Designing a minibinder against a bacterial methylase

The target is a bacterial methylase involved in ubiquinone/menaquinone biosynthesis.

Target sequence: MSDMYDMFVRPRGQLGEQAGIMMARTGRPMARIAVDWLALQPSDRVLEIGFGPGVGLELISALVREGQVSGVDPSATMQRQAADRNAEAIREGRVKLFEGTVDALPFDNDTFDAGLAIDNMHFWQDRLGGLVELRRVLRAGARFVAAFTPPSGGGMHGMPELFERAGYADISVEPAEFGVSLFARVVK

Starting binder: MTFEQIGINYLKYYAKILISELRNGEGDKKEVQNISSAALIVMKKDKKKDPELEKLYYELKSVS

This is the structural model for those sequences.
């Protein structure tokens, strides 16, 4: 595996550790924008795909005081960094971490009210299949935000059409200072 | 775009942020070492040679 893969795609080792530290610092502005667009309610159950160092989890858990956020990430390095960042919320049951990818989510149908993926979907091997699996665990009417920062290199390309094919609606794309986001709603 | 090129884009993006922070008297010395080490590894192995990454590496060293 290339050093760039170990640094950014599935972070591991010293390079992955360093990448997680920088992601946490530099990614917070886009994460805040993306989380705001979800319009979360205090009791919402939220899923983050590819939570990285856990900044998104931290922001969400502060808003869903009566709900919870679950995160899925394949990297043991990111699991550790996110657990450290969210230690109190995890102890309180407001944050739950799972190892895995969007290909086979360890959740029942219609579990979540909202979902989030930041700088992650452009790494998915099967984007359509991943969106279909994600739709399975999101309830009807659930909101989803996908966000991409500038180094993603056009990660948004083709996404509106792909979301539509996967059974999402109300799709909108919003450019921002720190990247671009897509909002979608689950239709069942 | 390949995973390698996407990763190099992230590395360049972080280097630019660190350079800006260092010029404003902010930056973190440990982060400079980490990004510089990663950039050097890429520069030694990158068959395409990325002139912008090389420029950023030396610029980062000069402001730190």
């Amino acid at each position: 595996m290339s050093d760039m893969y170990d640094m950014f795609v599935r972070p591991r080792g010293q390079l992955g550790e360093q990448a997680g530290i920088m992601m946490a610092r530099t990614g917070r502005p886009m994460a805040r924008i993306a989380v705001d667009w979800l319009a979360l309610q205090p009791s919402d159950r939220v899923l983050e795909i590819g939570f990285g160092p856990g900044v998104g989890l931290e922001l969400i858990s502060a808003l869903v005081r009566e709900g919870q956020v679950s995160g899925v990430d394949p990297s043991a390095t990111m699991q550790r960094q996110a657990a450290d960042r969210n230690a109190e919320a995890i102890r309180e049951g407001r944050v739950k971490l799972f190892e895995g990818t969007v290909d086979a989510l360890p959740f029942d149908n219609d579990t979540f009210d909202a979902g989030l993926a930041i700088d992650n979907m452009h790494f998915w091997q099967d984007r359509l299949g991943g969106l279909v699996e994600l739709r399975r665990v999101l309830r009807a009417g659930a909101r989803f935000v996908a966000a991409f920062t500038p180094p993603s290199g056009g990660g948004m390309h083709g996404m509106p059409e792909l979301f539509e094919r996967a059974g999402y609606a109300d799709i909108s794309v919003e450019p921002a200072e720190f990247g671009v986001s897509l909002f979608a709603r689950v239709v069942k | 775009m390949t995973f390698e090129q996407i990763g190099i884009n992230y590395l360049k993006y972080y280097a630019k942020i660190l350079i800006s922070e260092l010029r404003n008297g902010e930056g973190d010395k440990k982060e400079v070492q980490n990004i510089s080490s990663a950039a050097l590894i890429v520069m030694k192995k990158d068959k395409k040679k990325d002139p912008e990454l090389e420029k950023l590496y030396y610029e980062l060293k000069s402001v730190s």

All structures and binding changes here are computed predictions, not laboratory measurements.

The first step swaps binder glycine 7 to leucine, isoleucine 41 to glutamate and aspartate 46 to tyrosine. Gly7, on the first helix, grazes target Met4 and Phe8; on the second, Ile41 touches target Asp3 and Asp46 has no lasting partner. With these swaps, the binder is predicted to hold the target more firmly, and this becomes the baseline. Leu7 packs against target Asp3, Met4 and Phe8, plausibly filling a gap, while Tyr46 meets Met1 and hydrogen-bonds to Asp3.

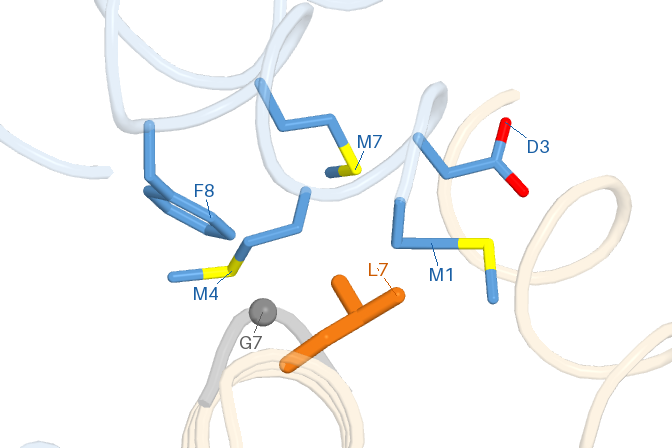
Glycine 7 to leucine, with old in gray, new in orange, and target residues including Met4 and Phe8 in blue. These views use one predicted model apiece and draw its polar contacts as dashes; the text follows the consensus of the predictions, so the two can differ.

Next come leucine 11 to tyrosine and glutamate 31 to aspartate. Leu11 brushes target Met7; Glu31 touches target Ile21 and pairs with Arg25. In a word, the prediction is worse. Tyr11 reaches target Met22 and the salt bridge survives, but the binder shifts, perhaps to accommodate the ring.

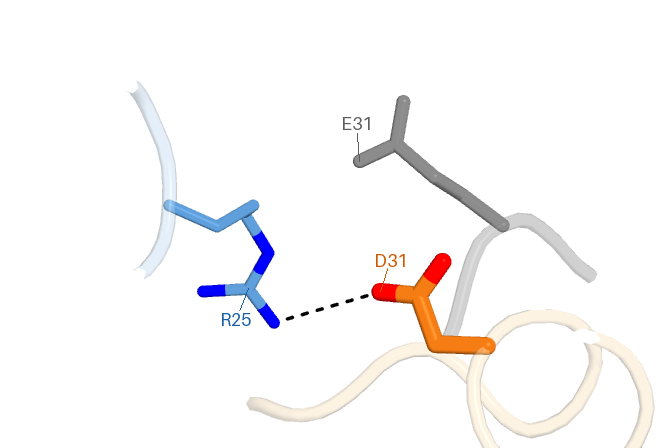
Glutamate 31 to aspartate beside target Arg25, with the old binder overlaid on the new pose.

From the same baseline, phenylalanine 3 goes to tryptophan and isoleucine 35 to methionine. Phe3 rests on target Phe123, and Ile35 on target Ile21 and Met22. With these in place, the modelled binder appears to underperform the baseline badly. No reliable pose emerges, so contacts cannot explain why.

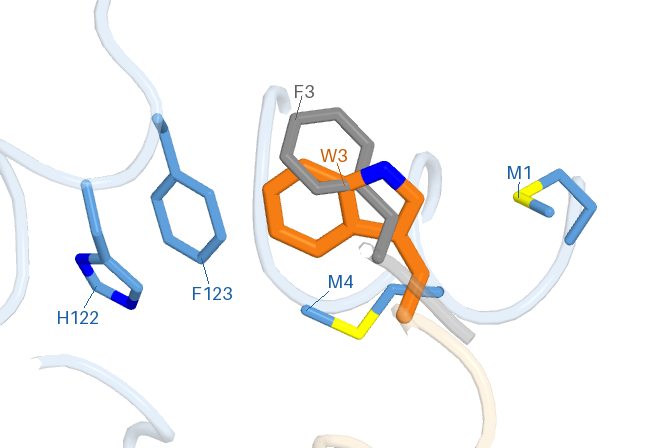
Phenylalanine 3 to tryptophan near target His122 and Phe123.

Now tyrosine 13 changes to tryptophan and valine 42 to tyrosine. Tyr13 lies on target Pro150 and Pro151, and Val42 among target Asp3, Met7 and Leu15. As a result of the swaps, predicted affinity is lost. Trp13 keeps both prolines, but Tyr42 trades its neighbours for target Met4, suggesting the ring outgrows valine's niche.

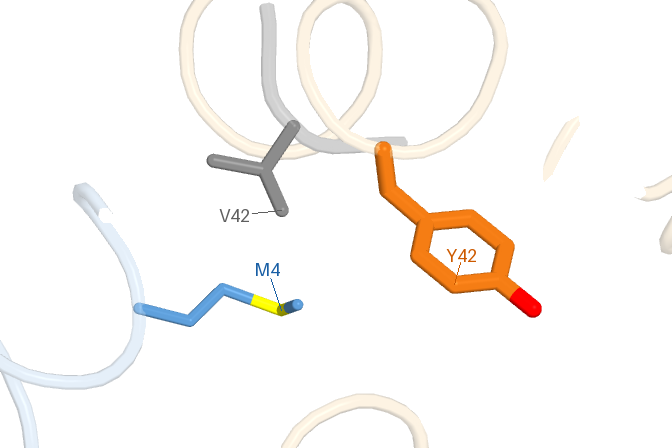
Valine 42 to tyrosine beside target Met4, with the old binder overlaid on the new pose.

Another step takes tyrosine 10 to leucine and glutamate 31 to phenylalanine. Tyr10 touches target Met4, Phe8 and Pro151 and hydrogen-bonds to Asp119; Glu31 pairs with target Arg25. This variant is expected to bind on par with the baseline, and is not kept. Leu10 retains target Phe8 and Pro151, and Phe31 leans on target Ile21 and Arg25, so nonpolar packing may offset the missing polar bonds.

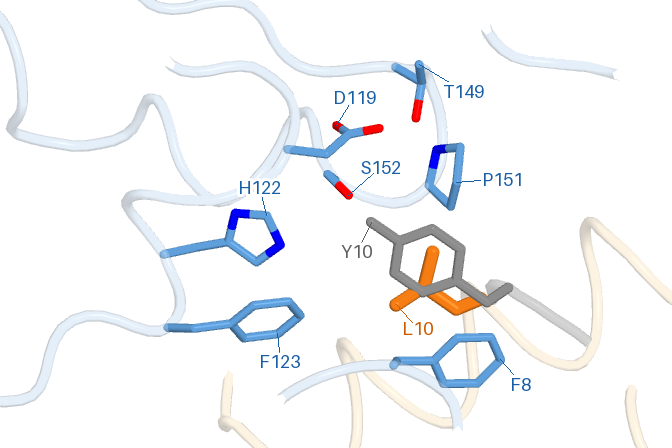
Tyrosine 10 to leucine among target Phe8, Asp119 and Pro151.

Tyrosine 13 to arginine comes with tyrosine 46 to arginine, replacing the rings on the target's proline pair and Met1, respectively. Carrying both, the binder forms a far weaker predicted interaction than the baseline. It shifts, Arg13 bonds to the backbone of target Thr26, and Arg46 finds no stable partner. Lost aromatic packing probably contributes.

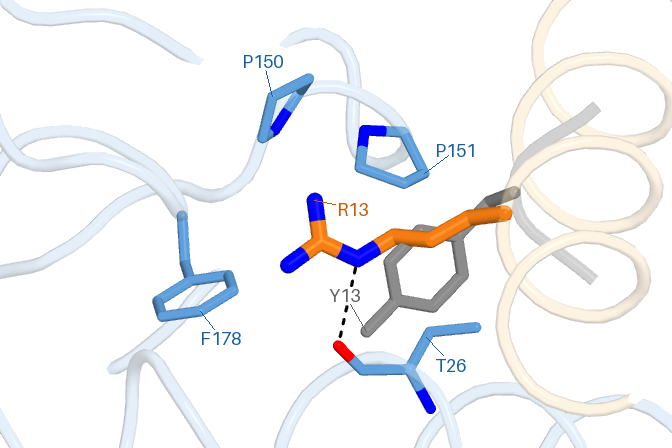
Tyrosine 13 to arginine near target Thr26, Pro151 and Phe178, with the old binder overlaid on the new pose.

Next are asparagine 9 to tryptophan, glutamate 21 to aspartate and valine 42 to lysine. The old residues' target partners include Pro151, Arg25 and Met7, respectively. With these swaps, the modelled binder holds the target much less firmly. Lys42 gains a salt bridge to target Asp3 but leaves Met7, and binder Leu7 loses target Met4 and Phe8. The charge pair apparently cannot repay that packing.

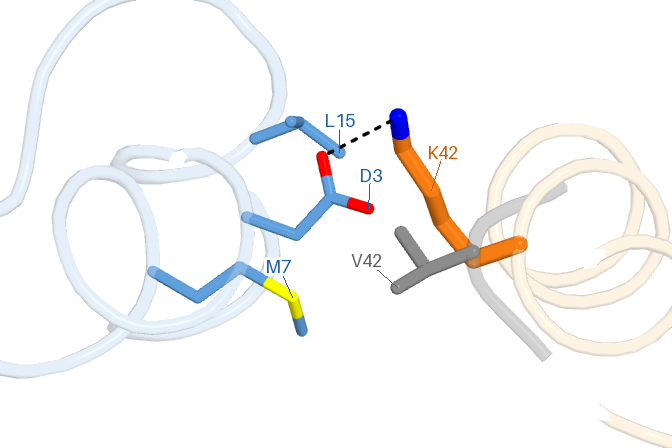
Valine 42 to lysine among target Asp3, Met7 and Leu15.

Then tyrosine 10 goes to aspartate and asparagine 34 to threonine. Tyr10 bonds to target Asp119, while Asn34 only skims target Gln18. I would sum up this prediction as far worse. The binder cannot be placed with confidence; I suspect a carboxylate is unwelcome near target Phe8 and the like-charged Asp119.

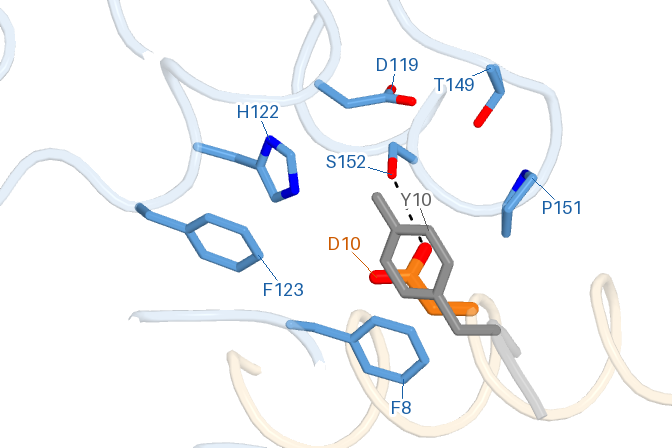
Tyrosine 10 to aspartate near target Phe8 and Asp119.

Isoleucine 6 to methionine is paired with tyrosine 10 to phenylalanine. Ile6 touches target Met4 and His122, near Tyr10's bond to target Asp119. With both in place, the modelled binder appears to outbind the baseline, and replaces it. Both keep their packing partners and the hydrogen bond goes, so it seems dispensable here, though the contacts do not explain the gain.

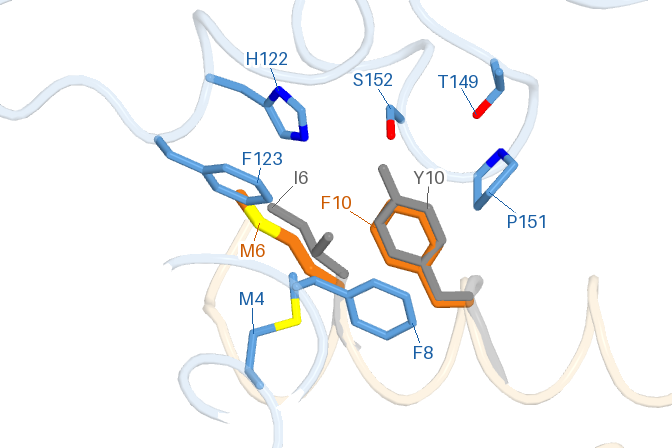
Tyrosine 10 to phenylalanine and isoleucine 6 to methionine near target Met4, Phe8 and His122.

Glutamate 31 to aspartate returns, alongside isoleucine 35 to threonine. Both old residues touch target Ile21 and Arg25, and Ile35 also meets target Met22 and Gln18. As a result of the pair, computed affinity drops. Asp31 keeps only its salt bridge, and Thr35 lacks isoleucine's backbone hydrogen bond with target Gln18. Shorter, more polar side chains probably cover this patch poorly.

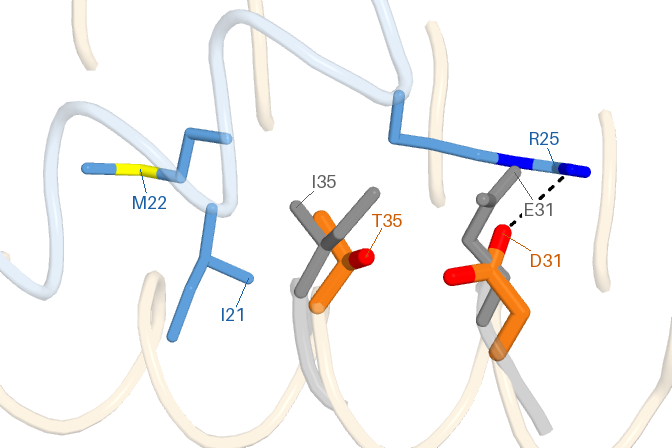
Isoleucine 35 to threonine and glutamate 31 to aspartate near target Ile21, Met22 and Arg25, with the old binder overlaid.

The next swaps are isoleucine 35 to lysine and glutamate 41 to arginine. Ile35 covers target Ile21 and Met22, whereas Glu41 hardly reaches target Leu15. The variant is expected to bind far more weakly than the baseline. It has no dependable pose, possibly because lysine brings charge onto a greasy surface.

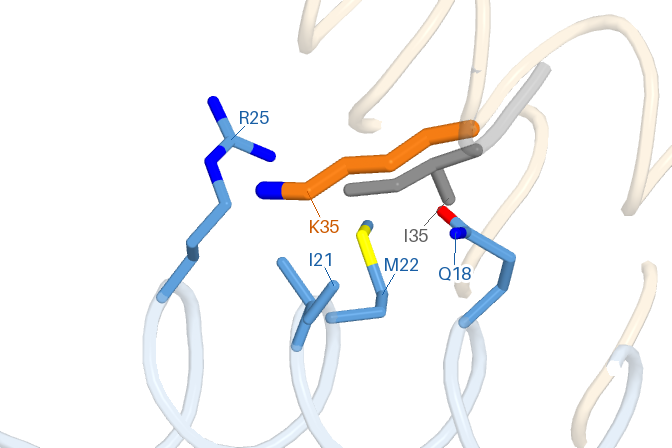
Isoleucine 35 to lysine near target Ile21 and Met22, with the variant laid onto the earlier pose.

Leucine 22 to tyrosine and alanine 39 to phenylalanine change two binder residues without persistent target contacts. Carrying them, the binder forms a far stronger predicted interaction, and becomes the baseline. Tyr22 stays off the interface, while Phe39 nestles among target Met7, Phe8, Ala19 and Met22. Filling that hydrophobic hollow is the likely reason, though neither swap is tested alone.

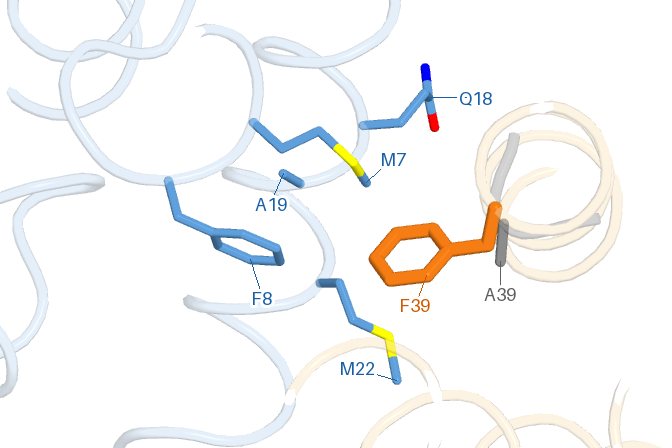
Alanine 39 to phenylalanine among target Met7, Phe8, Ala19 and Met22.

Now methionine 6 goes to arginine, tyrosine 14 to glutamate and tyrosine 46 to arginine. Met6 touches target Met4 and His122, Tyr14 spans target Phe8, Met22 and Thr26, and Tyr46 bonds to target Asp3. With these swaps, the binder is predicted to hold on far less firmly. No trustworthy pose remains, presumably because charges replace so much packing surface.

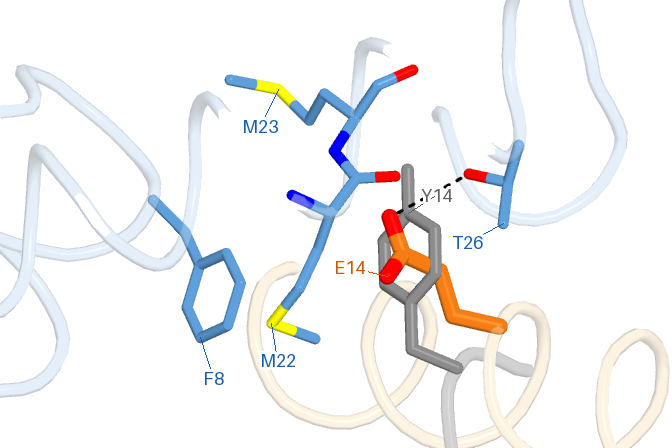
Tyrosine 14 to glutamate near target Phe8, Met22 and Thr26.

Phenylalanine 10 to glutamine follows, with glutamate 31 to leucine. Phe10 sits against target Met4, Phe8 and Pro151, and Glu31 pairs with target Arg25. Put briefly, the prediction is much worse. The binder shifts, Gln10 loses target Met4, and Leu31 packs without a salt bridge. Since an earlier variant tolerated losing that bridge, the polar glutamine is my main suspect.

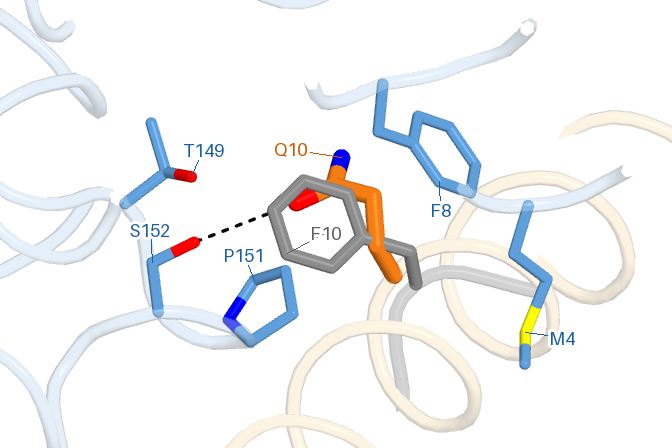
Phenylalanine 10 to glutamine near target Met4, Phe8 and Pro151.

Then come phenylalanine 10 to tyrosine and glutamate 21 to leucine. Phe10 has those same three partners, and Glu21 forms a salt bridge with target Arg25. With both in place, the modelled binder appears to outbind the baseline, and both are kept. Tyr10 hydrogen-bonds to target Asp119 and His122, while Leu21 lies against target Arg25, probably along its aliphatic stem. Either could help, but an earlier step improved while removing this hydroxyl, so tyrosine is not clearly superior.

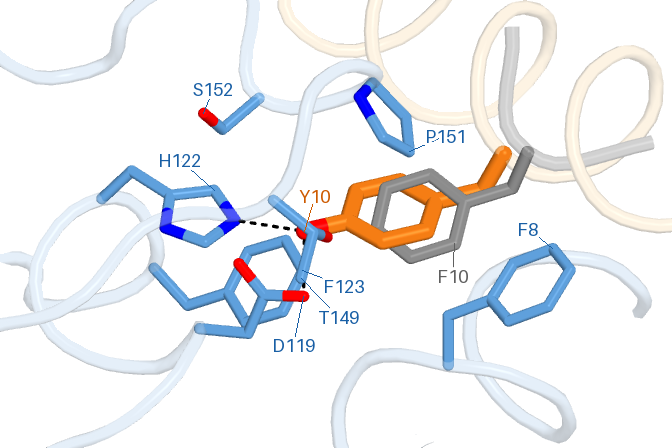
Phenylalanine 10 to tyrosine near target Asp119 and His122.

Methionine 6 to isoleucine, leucine 7 to glycine and glutamate 41 to isoleucine restore starting residues. Met6 touches target His122, Phe123 and Ser152; Leu7 contacts target Met1, Met4, Phe8, Val9 and Phe123; Glu41 grazes target Leu15. As a result of these swaps, much predicted affinity is lost. Ile6 and Ile41 both pack against the target, but Gly7 scarcely reaches it, making the missing leucine the likeliest cause.

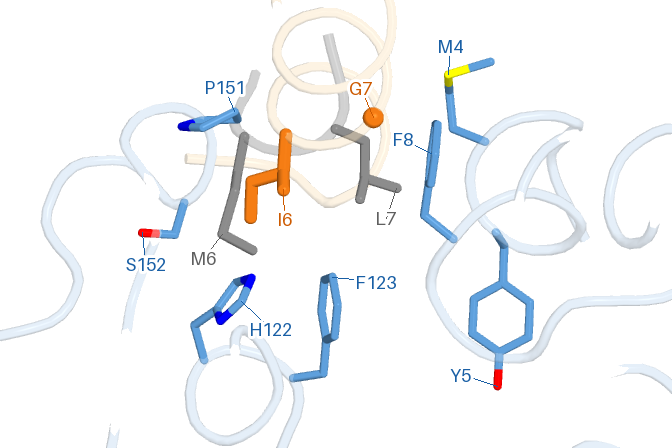
Leucine 7 to glycine and methionine 6 to isoleucine near target Met4, Phe8 and Phe123.

The best design carries Met6, Leu7, Leu21, Tyr22, Phe39, Glu41 and Tyr46, with Tyr10 restored. Its interface is confidently modelled, and its predicted binding is far better than the starting binder's.

Final binder: MTFEQMLINYLKYYAKILISLYRNGEGDKKEVQNISSAFLEVMKKYKKKDPELEKLYYELKSVS

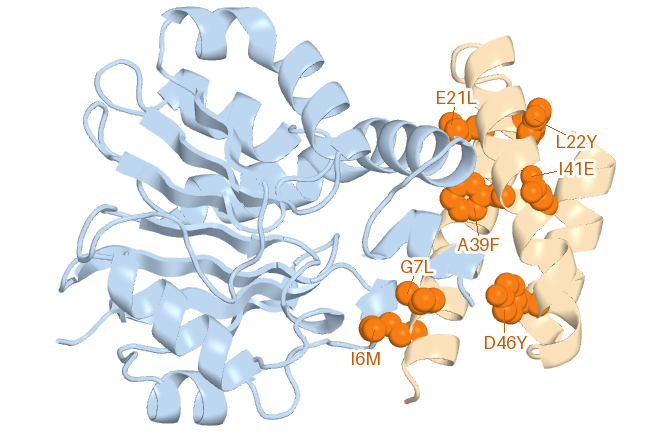
The final complex, with the target pale blue, the binder pale orange and changed side chains as orange spheres.

The predictions favor a binder that covers the target's hydrophobic surface around Met4, Met7, Phe8 and Met22, with leucine at binder position 7, phenylalanine at 39 and tyrosine at 14. Position 10 suits tyrosine or phenylalanine and seems to tolerate leucine. Around these, they favor keeping Phe3, Tyr13, Ile35, a compact Val42 and Tyr46, while individual salt bridges to target Arg25 look negotiable. Because the swaps came in groups, blame is inferred, but the predictions argue against aspartate or glutamine at 10, charges at 13, 14, 35, 42 or 46, and extra bulk at 3, 11 or 42.